The target is a DtxR-type helix-turn-helix domain-containing protein from Streptococcus agalactiae. Its binding site is mostly helical and mixes hydrophobic side chains with acidic ones.

Target sequence: MHRSFLEENYLEAIYILQQRNESVRSIDVAEYLSVAKSSVNSAVNKLLTQQYITFEDDKIIRMTAEGEKIAEFVYEKHLYLKKLLCKMGIDETEADEIACLLEHILKEDSFKKIKKFVQDKKII

The binder is a nanobody, which starts as: QWQLVESGGGLVQAGGSLRLSCTASGFTVSSNVMGWYRQTAGNEREWVAFILTSGLTLYADSVKGRFTISRDNAKNTVYLQMNSLKPEDTAVYYCAAHPLVNGILLMYWGQGTPVTVSS

Folding the sequences together gives this model.
């Protein structure tokens, strides 16, 4: 099943929030992203239907194993690419923007090749 | 409310040119990543070009060298100049705004403007 950039962005946001907080609800996501709760509810319903998340008691969001795998990989790509671009002398804001765009496009094999090249040359 | 209005689409012969416009209200185009996407029937929207807050531009391989994204901050408008058009460029073109919030690029869409390139 193909997932959109928007779905991956919401999974990433939930993942980040869960590293900071024990209980994450739709309102926490809405505040984190500065978006309307209705937009979050729509995205969360899609993630639920795709079985990337479930709800616990009191509508606490939990990620499934598959959802967590997706979110962790997107977040890893974001952090690694941002760090690399900053090391190359790109301004932090621009590096963040580029990393956000690339994290959804790069396939696992391509990202591994980038990491191997960077590691072999001891760039970061 | 954030609004994006595309214009400039239409029918053009292969080899011709069109300029699409996207006028924003409720936010400043220069403060956000802005993009153009396109969609053919039965397919997902695919990115075409981005312009970053810094002014850096990025293009999909299929349009590189033929299309140019730009912005006019005084008019709060983003443009897509499309040259050397091919029938394969036939699609509905959408403007998008991508505010960056906590390391996440959000997505706001315009209504789309259809482009038809005849052979």
């Amino acid at each position: 099943m193909h997932r959109s950039f928007l779905e991956e962005n919401y999974l990433e946001a939930i993942y980040i929030l869960q590293q900071r907080n024990e209980s994450v609800r739709s309102i926490d996501v809405a505040e984190y992203l500065s978006v309307a709760k209705s937009s979050v509810n729509s995205a969360v319903n899609k993630l639920l239907t795709q079985q990337y998340i479930t709800f616990e008691d009191d509508k606490i969001i939990r990620m499934t194993a598959e959802g967590e795998k997706i979110a962790e990989f997107v977040y890893e790509k974001h952090l690694y690419l941002k760090k690399l671009l900053c090391k190359m002398g790109i301004d932090e804001t621009e590096a963040d923007e580029i990393a956000c765009l690339l994290e959804h496009i790069l396939k696992e094999d391509s990202f591994k090749k980038i990491k191997k090249f960077v590691q072999d040359k001891k760039i970061i | 409310q954030w609004q994006l209005v595309e214009s400039g689409g239409g029918l053009v012969q292969a080899g011709g040119s069109l300029r699409l416009s996207c006028t924003a209200s409720g936010f400043t185009v220069s403060s956000n990543v802005m993009g153009w996407y396109r969609q053919t029937a039965g397919n997902e929207r695919e990115w075409v070009a981005f312009i970053l807050t810094s002014g850096l531009t990025l293009y999909a391989d299929s349009v590189k060298g033929r299309f140019t994204i730009s912005r006019d901050n005084a008019k709060n408008t983003v443009y897509l100049q499309m040259n050397s058009l091919k029938p394969e460029d036939t699609a509905v073109y959408y403007c998008a705004a991508h505010p960056l919030v906590n390391g996440i690029l959000l997505m706001y869409w315009g209504q789309g403007t259809p482009v038809t390139v005849s052979s």

All structures and binding effects described here come from computation, not measurement. Numbering is sequential along each chain and follows no antibody scheme.

Initially, the nanobody's CDR2 loop meets target Glu94, Glu97, Ile98 and Leu101, while CDR3 reaches target residues including Asn9, Tyr32, Leu33 and Cys100. Each mutant derives from the best design so far, and only improvements are carried forward.

## Mutant 1

Tyrosine in place of Phe50 and asparagine in place of Leu105: predicted binding deteriorates versus the starting design. Either ring at 50 rests on target Leu101. Asn105 keeps the backbone hydrogen bond to target Asn9 but loses contact with Leu101. A polar amide probably suits this hydrophobic spot poorly, although the tyrosine may also contribute.

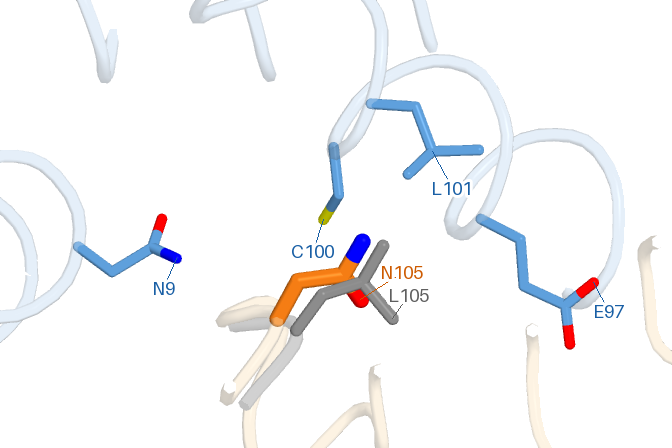
Asparagine (new, orange) replaces Leu105 (old, gray) near target Asn9, Cys100 and Leu101 (blue). Only one of the repeated predictions is pictured each time, with dashes for its possible hydrogen bonds; only those that persist from model to model count as bonds in the text.

## Mutant 2

Proline in place of Leu100 gives a looser predicted binder than the starting design. The CDR3 leucine lies against target Asp96, whereas proline makes no lasting contact. Its ring may also restrict the loop's backbone.

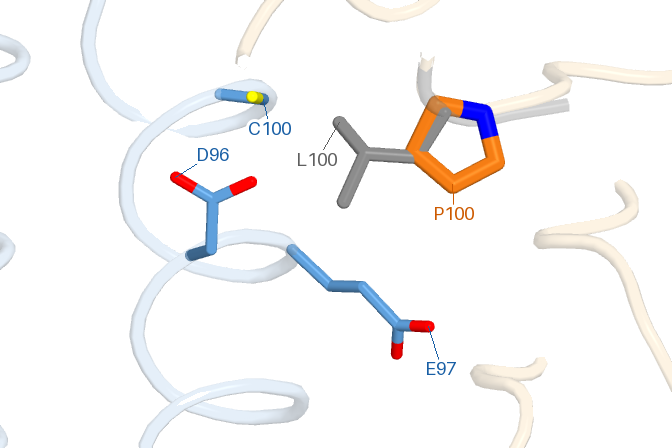
Proline replaces Leu100 near target Asp96, Glu97 and Cys100.

## Mutant 3

Isoleucine in place of Leu58, with aspartate for Asn102, leucine for Ile104 and tyrosine for Leu106, reduces predicted binding. Position 58 stays peripheral. Asp102 gains a salt bridge to target Arg20, and the hydrogen bond to the backbone of target Tyr32 passes from position 102 to Tyr106. Leu104 exchanges target Asn9 for Ile16 and Tyr32, while binder Val101 loses target Leu33. The new contacts apparently fail to repay those lost.

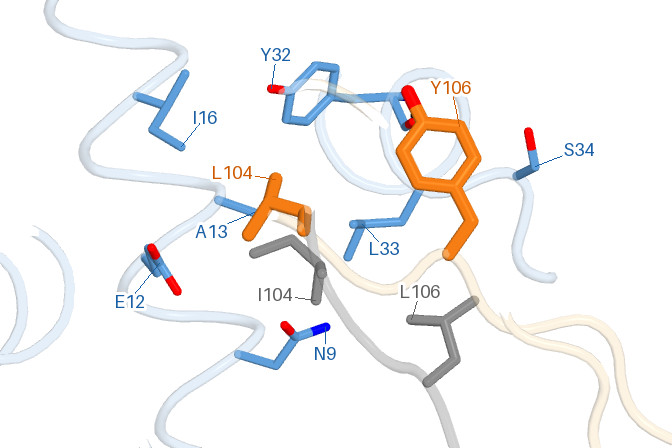
Leucine replaces Ile104 and tyrosine replaces Leu106 near target Asn9, Ile16, Tyr32 and Leu33.

## Mutant 4

Tyrosine in place of Val33, with arginine for Leu52, lysine for Leu56 and tryptophan for Met107: predicted binding deteriorates sharply. The original residues touch target Glu97, Ile98, Glu94 and Phe5, respectively, but the mutant cannot be placed reliably. Added bulk may outweigh any attraction between the new positive charges and this acidic surface.

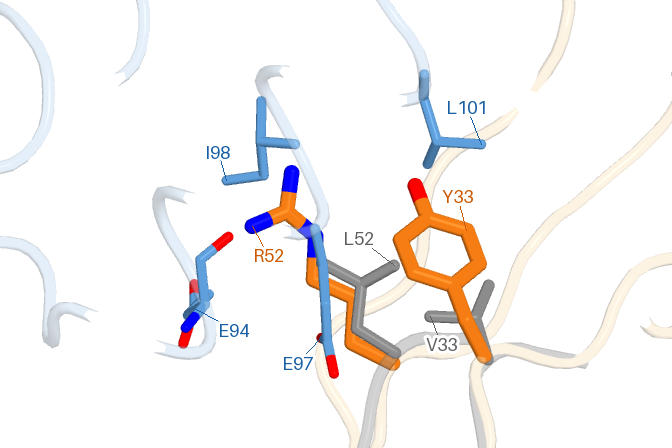
Tyrosine replaces Val33 and arginine replaces Leu52, overlaid on the earlier pose near target Glu94, Glu97 and Ile98.

## Mutant 5

With tryptophan in place of Leu52, valine for Asn102, methionine for Gly103 and phenylalanine for Leu106, the nanobody is predicted to bind far more loosely. No dependable complex emerges. Crowding is plausible, since three positions grow and Gly103 already grazes target His78, Asp96 and Cys100. Valine also lacks asparagine's hydrogen-bonding side chain.

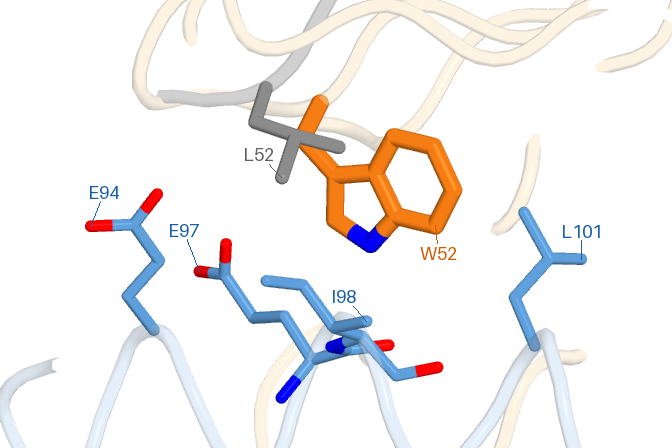
Tryptophan replaces Leu52 near target Glu94, Glu97, Ile98 and Leu101.

## Mutant 6

Methionine in place of Leu105 boosts predicted binding and is carried forward. Like leucine, it bonds through its backbone to target Asn9 and lies against Cys100 and Leu101. Its flexible, unbranched chain may fit this hydrophobic surface better. Binder Leu100 also gains contact with target Cys100, but it does so in mutant 1 too, so that contact alone is no guarantee.

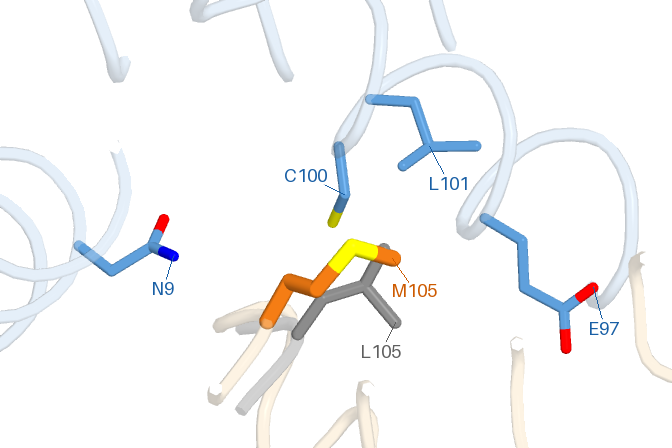
Methionine replaces Leu105 near target Asn9, Cys100 and Leu101.

## Mutant 7

Histidine in place of Asn102: predicted binding holds about steady versus the best design so far, and asparagine stays. Both residues lean on target Tyr32 and hydrogen-bond to its backbone, suggesting that an imidazole can stand in for the amide.

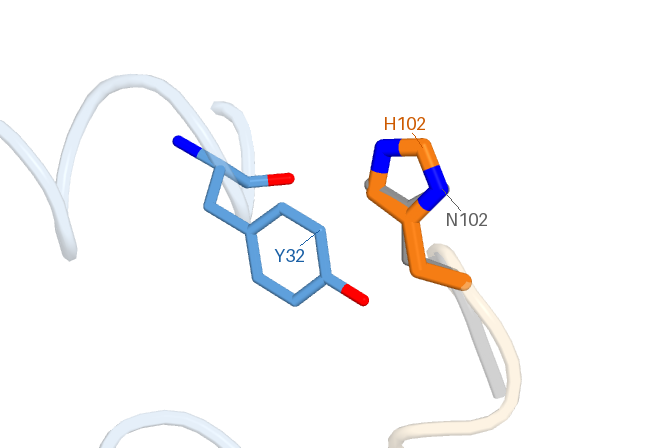
Histidine replaces Asn102 beside target Tyr32.

## Mutant 8

Serine in place of Val33 and asparagine in place of Ser54 yield a much looser predicted binder. In CDR1, Ser33 trades packing against target Glu97 for a hydrogen bond. Asn54 preserves the bond to target Glu94 and adds packing. These contacts do not explain so large a loss, though burying polar groups can cost more in shed water than their bonds return.

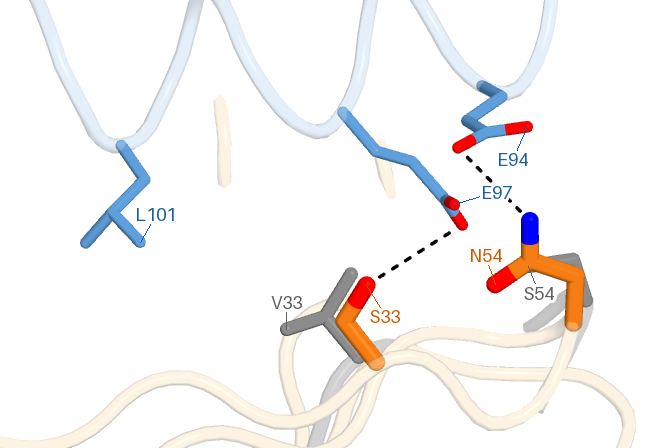
Serine replaces Val33 and asparagine replaces Ser54 near target Glu94, Glu97 and Leu101.

## Mutant 9

Phenylalanine in place of Val101, with tryptophan for Asn102, leucine for Gly103 and tyrosine for Leu106, greatly reduces predicted binding. The original segment fits against target Tyr32 and Leu33, whereas the mutant's placement is uncertain. Four enlargements may overfill the space around CDR3, and losing glycine may alter the loop's shape.

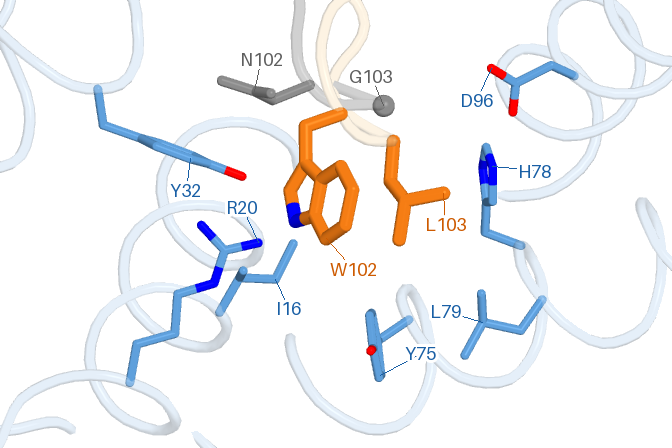
Tryptophan replaces Asn102 and leucine replaces Gly103 near target Ile16, Tyr32, His78 and Asp96.

## Mutant 10

Tyrosine in place of Asn102: predicted binding deteriorates steeply. Tyrosine still touches target Tyr32 but makes no hydrogen bond to its backbone. Because histidine keeps that bond and is tolerated, the likely requirement is a suitably placed donor, and tyrosine's hydroxyl may sit too far out.

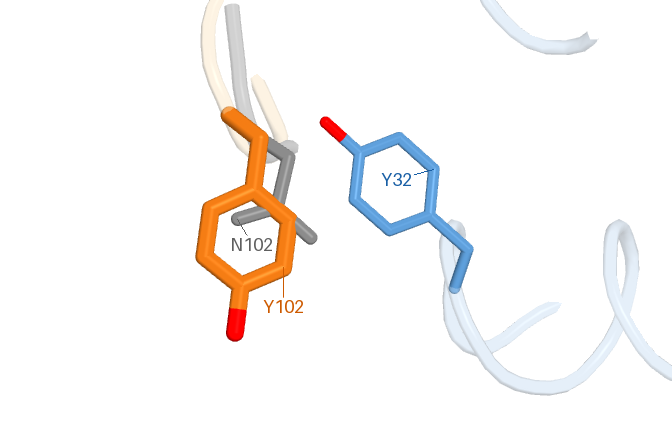
Tyrosine replaces Asn102 beside target Tyr32.

## Mutant 11

Arginine in place of Leu56 and threonine in place of Val101 produce a tighter predicted binder, and both are kept. Leu56 only brushes target Glu94 and Ile98, whereas arginine lies along Glu94 and forms a salt bridge with it. Thr101, like valine, contacts target Leu33. Elsewhere, binder Leu52, Met105 and Leu106 gain contacts with target Glu94, Glu97 and Tyr10, respectively. Charge pairing is a plausible explanation, but the two substitutions are not tested separately.

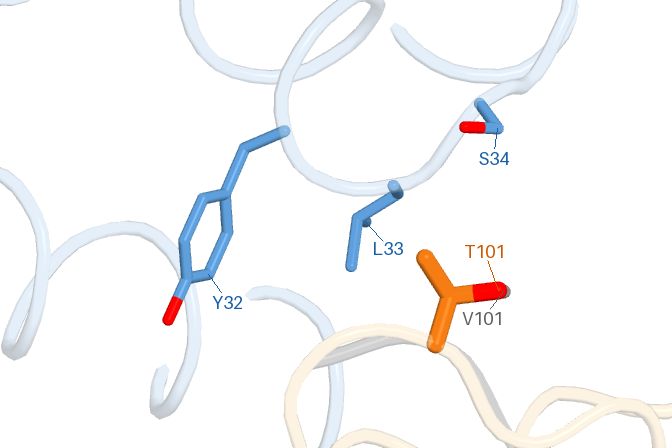
Threonine replaces Val101 near target Tyr32, Leu33 and Ser34.

## Mutant 12

Leucine in place of both Arg56 and Met105, with valine for Thr101 and isoleucine for Met107, reduces predicted binding. Three of these restore starting residues. The salt bridge to target Glu94 disappears, position 105 loses target Glu97, and position 107 leaves target Phe5. The decline plausibly reflects the undoing of earlier gains.

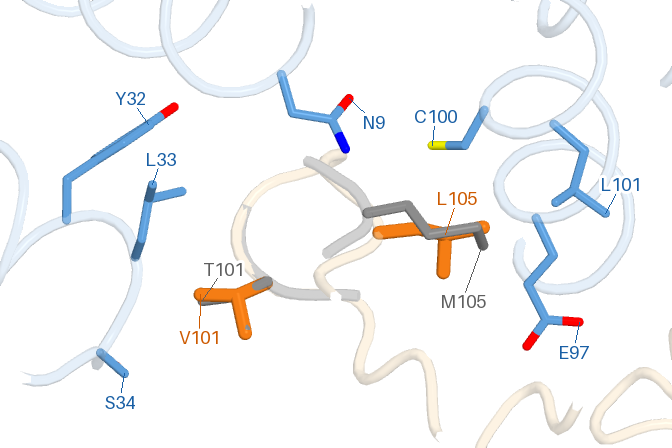
Leucine replaces Met105 and valine replaces Thr101 near target Asn9, Leu33, Glu97 and Cys100.

## Mutant 13

Valine in place of both Leu100 and Thr101, with histidine for Asn102 and isoleucine for Met107: predicted binding improves over the best design so far, and all four are kept. Position 100 shifts from target Asp96 and Glu97 to Cys100, perhaps a better partner for a hydrocarbon side chain. Val101 and His102 preserve the contacts with target Leu33 and Tyr32, while Ile107 gives up target Phe5. Some packing is lost elsewhere too, so the contacts do not fully explain the gain.

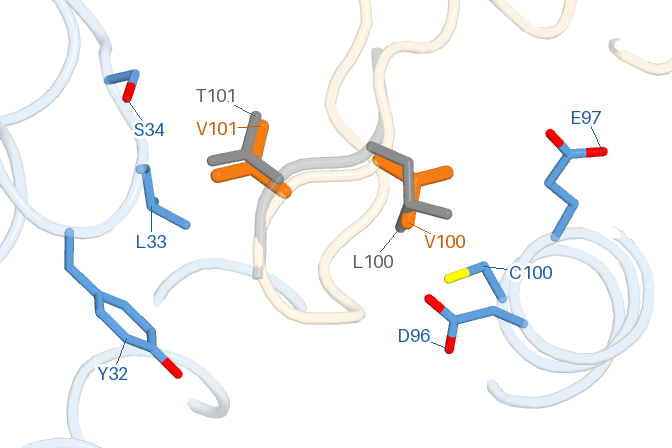
Valines replace Leu100 and Thr101 near target Leu33, Asp96, Glu97 and Cys100.

## Mutant 14

With alanine in place of Thr53, the nanobody is expected to bind more loosely. This CDR2 threonine holds target Glu97 through packing and through both backbone and side-chain hydrogen bonds. Alanine, shorter and without a hydroxyl, scarcely reaches the glutamate, which probably accounts for the loss.

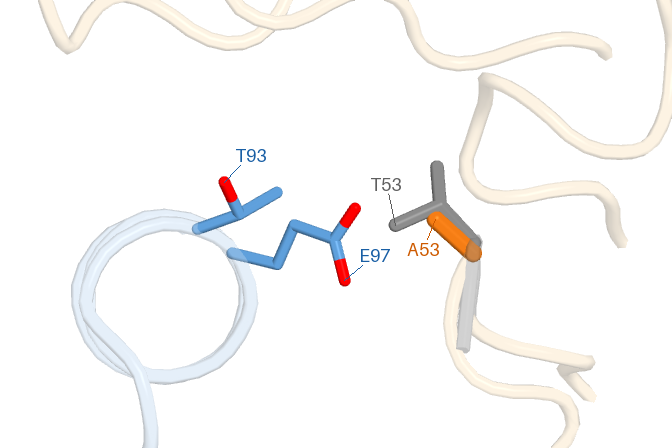
Alanine replaces Thr53 near target Thr93 and Glu97.

## Mutant 15

Arginine in place of Leu52 and methionine in place of Ile104 severely reduce predicted binding. Leu52 rests on target Glu94 and Ile98, and Ile104 nestles among target Asn9, Glu12, Ala13 and Leu33. The mutant has no trustworthy modelled arrangement. Both sites may prefer compact hydrophobic groups, but either substitution could be responsible.

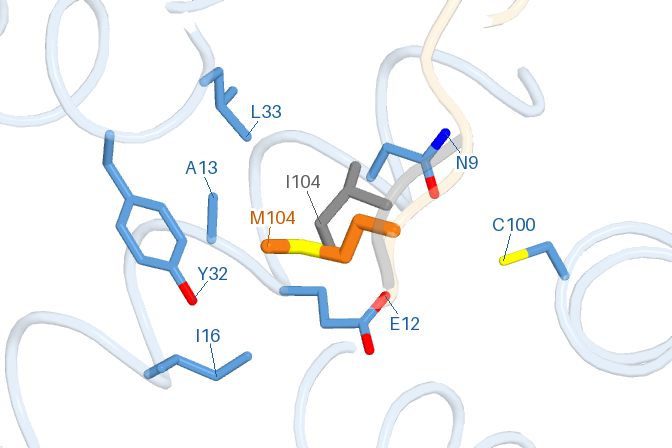
Methionine replaces Ile104 near target Asn9, Glu12, Ala13 and Leu33.

## Mutant 16

Aspartate in place of Leu52, with threonine for Gly103 and asparagine for both Thr53 and Ile104: predicted binding deteriorates drastically. The mutant's position on the target is unresolved. Aspartate may repel target Glu94, while the asparagines may disturb the bonds to target Glu97 and the packing around target Ala13. Threonine adds bulk where glycine already lies close to the target.

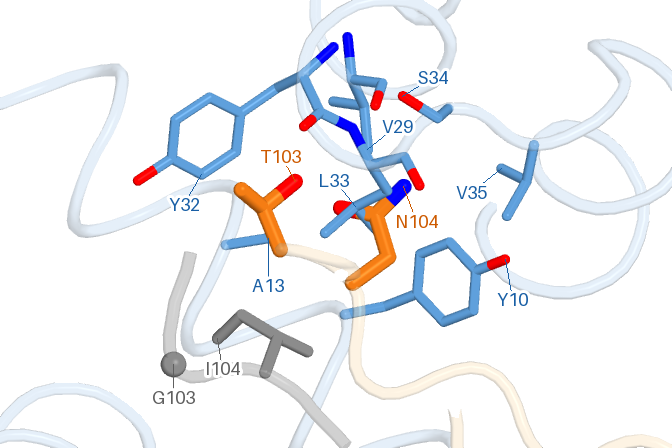
Threonine replaces Gly103 and asparagine replaces Ile104, overlaid on the earlier pose near target Ala13, Tyr32 and Leu33.

## The resulting design

Mutant 13 is the best overall and is predicted to bind far better than the start. Its confidently modelled complex has five substituted binder residues: Arg56, Val100, His102, Met105 and Ile107.

Final sequence: QWQLVESGGGLVQAGGSLRLSCTASGFTVSSNVMGWYRQTAGNEREWVAFILTSGRTLYADSVKGRFTISRDNAKNTVYLQMNSLKPEDTAVYYCAAHPVVHGIMLIYWGQGTPVTVSS

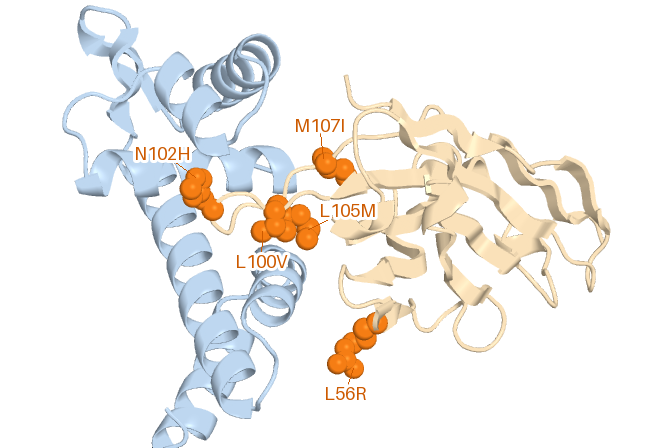
The final complex shows the target in pale blue and the binder in pale orange, with side chains that differ from the start as orange spheres.

The predictions favor a binder that engages two patches. Facing target Glu94 and Glu97, they favor hydroxyl groups at binder positions 53 and 54 and arginine at 56, supported by hydrophobic packing from Val33, Phe50 and Leu52. In CDR3, they favor methionine at 105 against target Cys100 and Leu101, and asparagine or histidine at 102 to bond with the backbone of target Tyr32. Small branched residues at 100 and 101, glycine at 103 and isoleucine at 104 complete the preferred loop.

Single substitutions argue against proline at 100, tyrosine at 102 and alanine at 53. Combined substitutions suggest, less certainly, avoiding polar residues at 33 and 105 and widespread added bulk in CDR3. Every mutant that alters Leu52, Gly103 or Ile104 is predicted to bind more weakly, so these are prudent to preserve, although none is tested alone.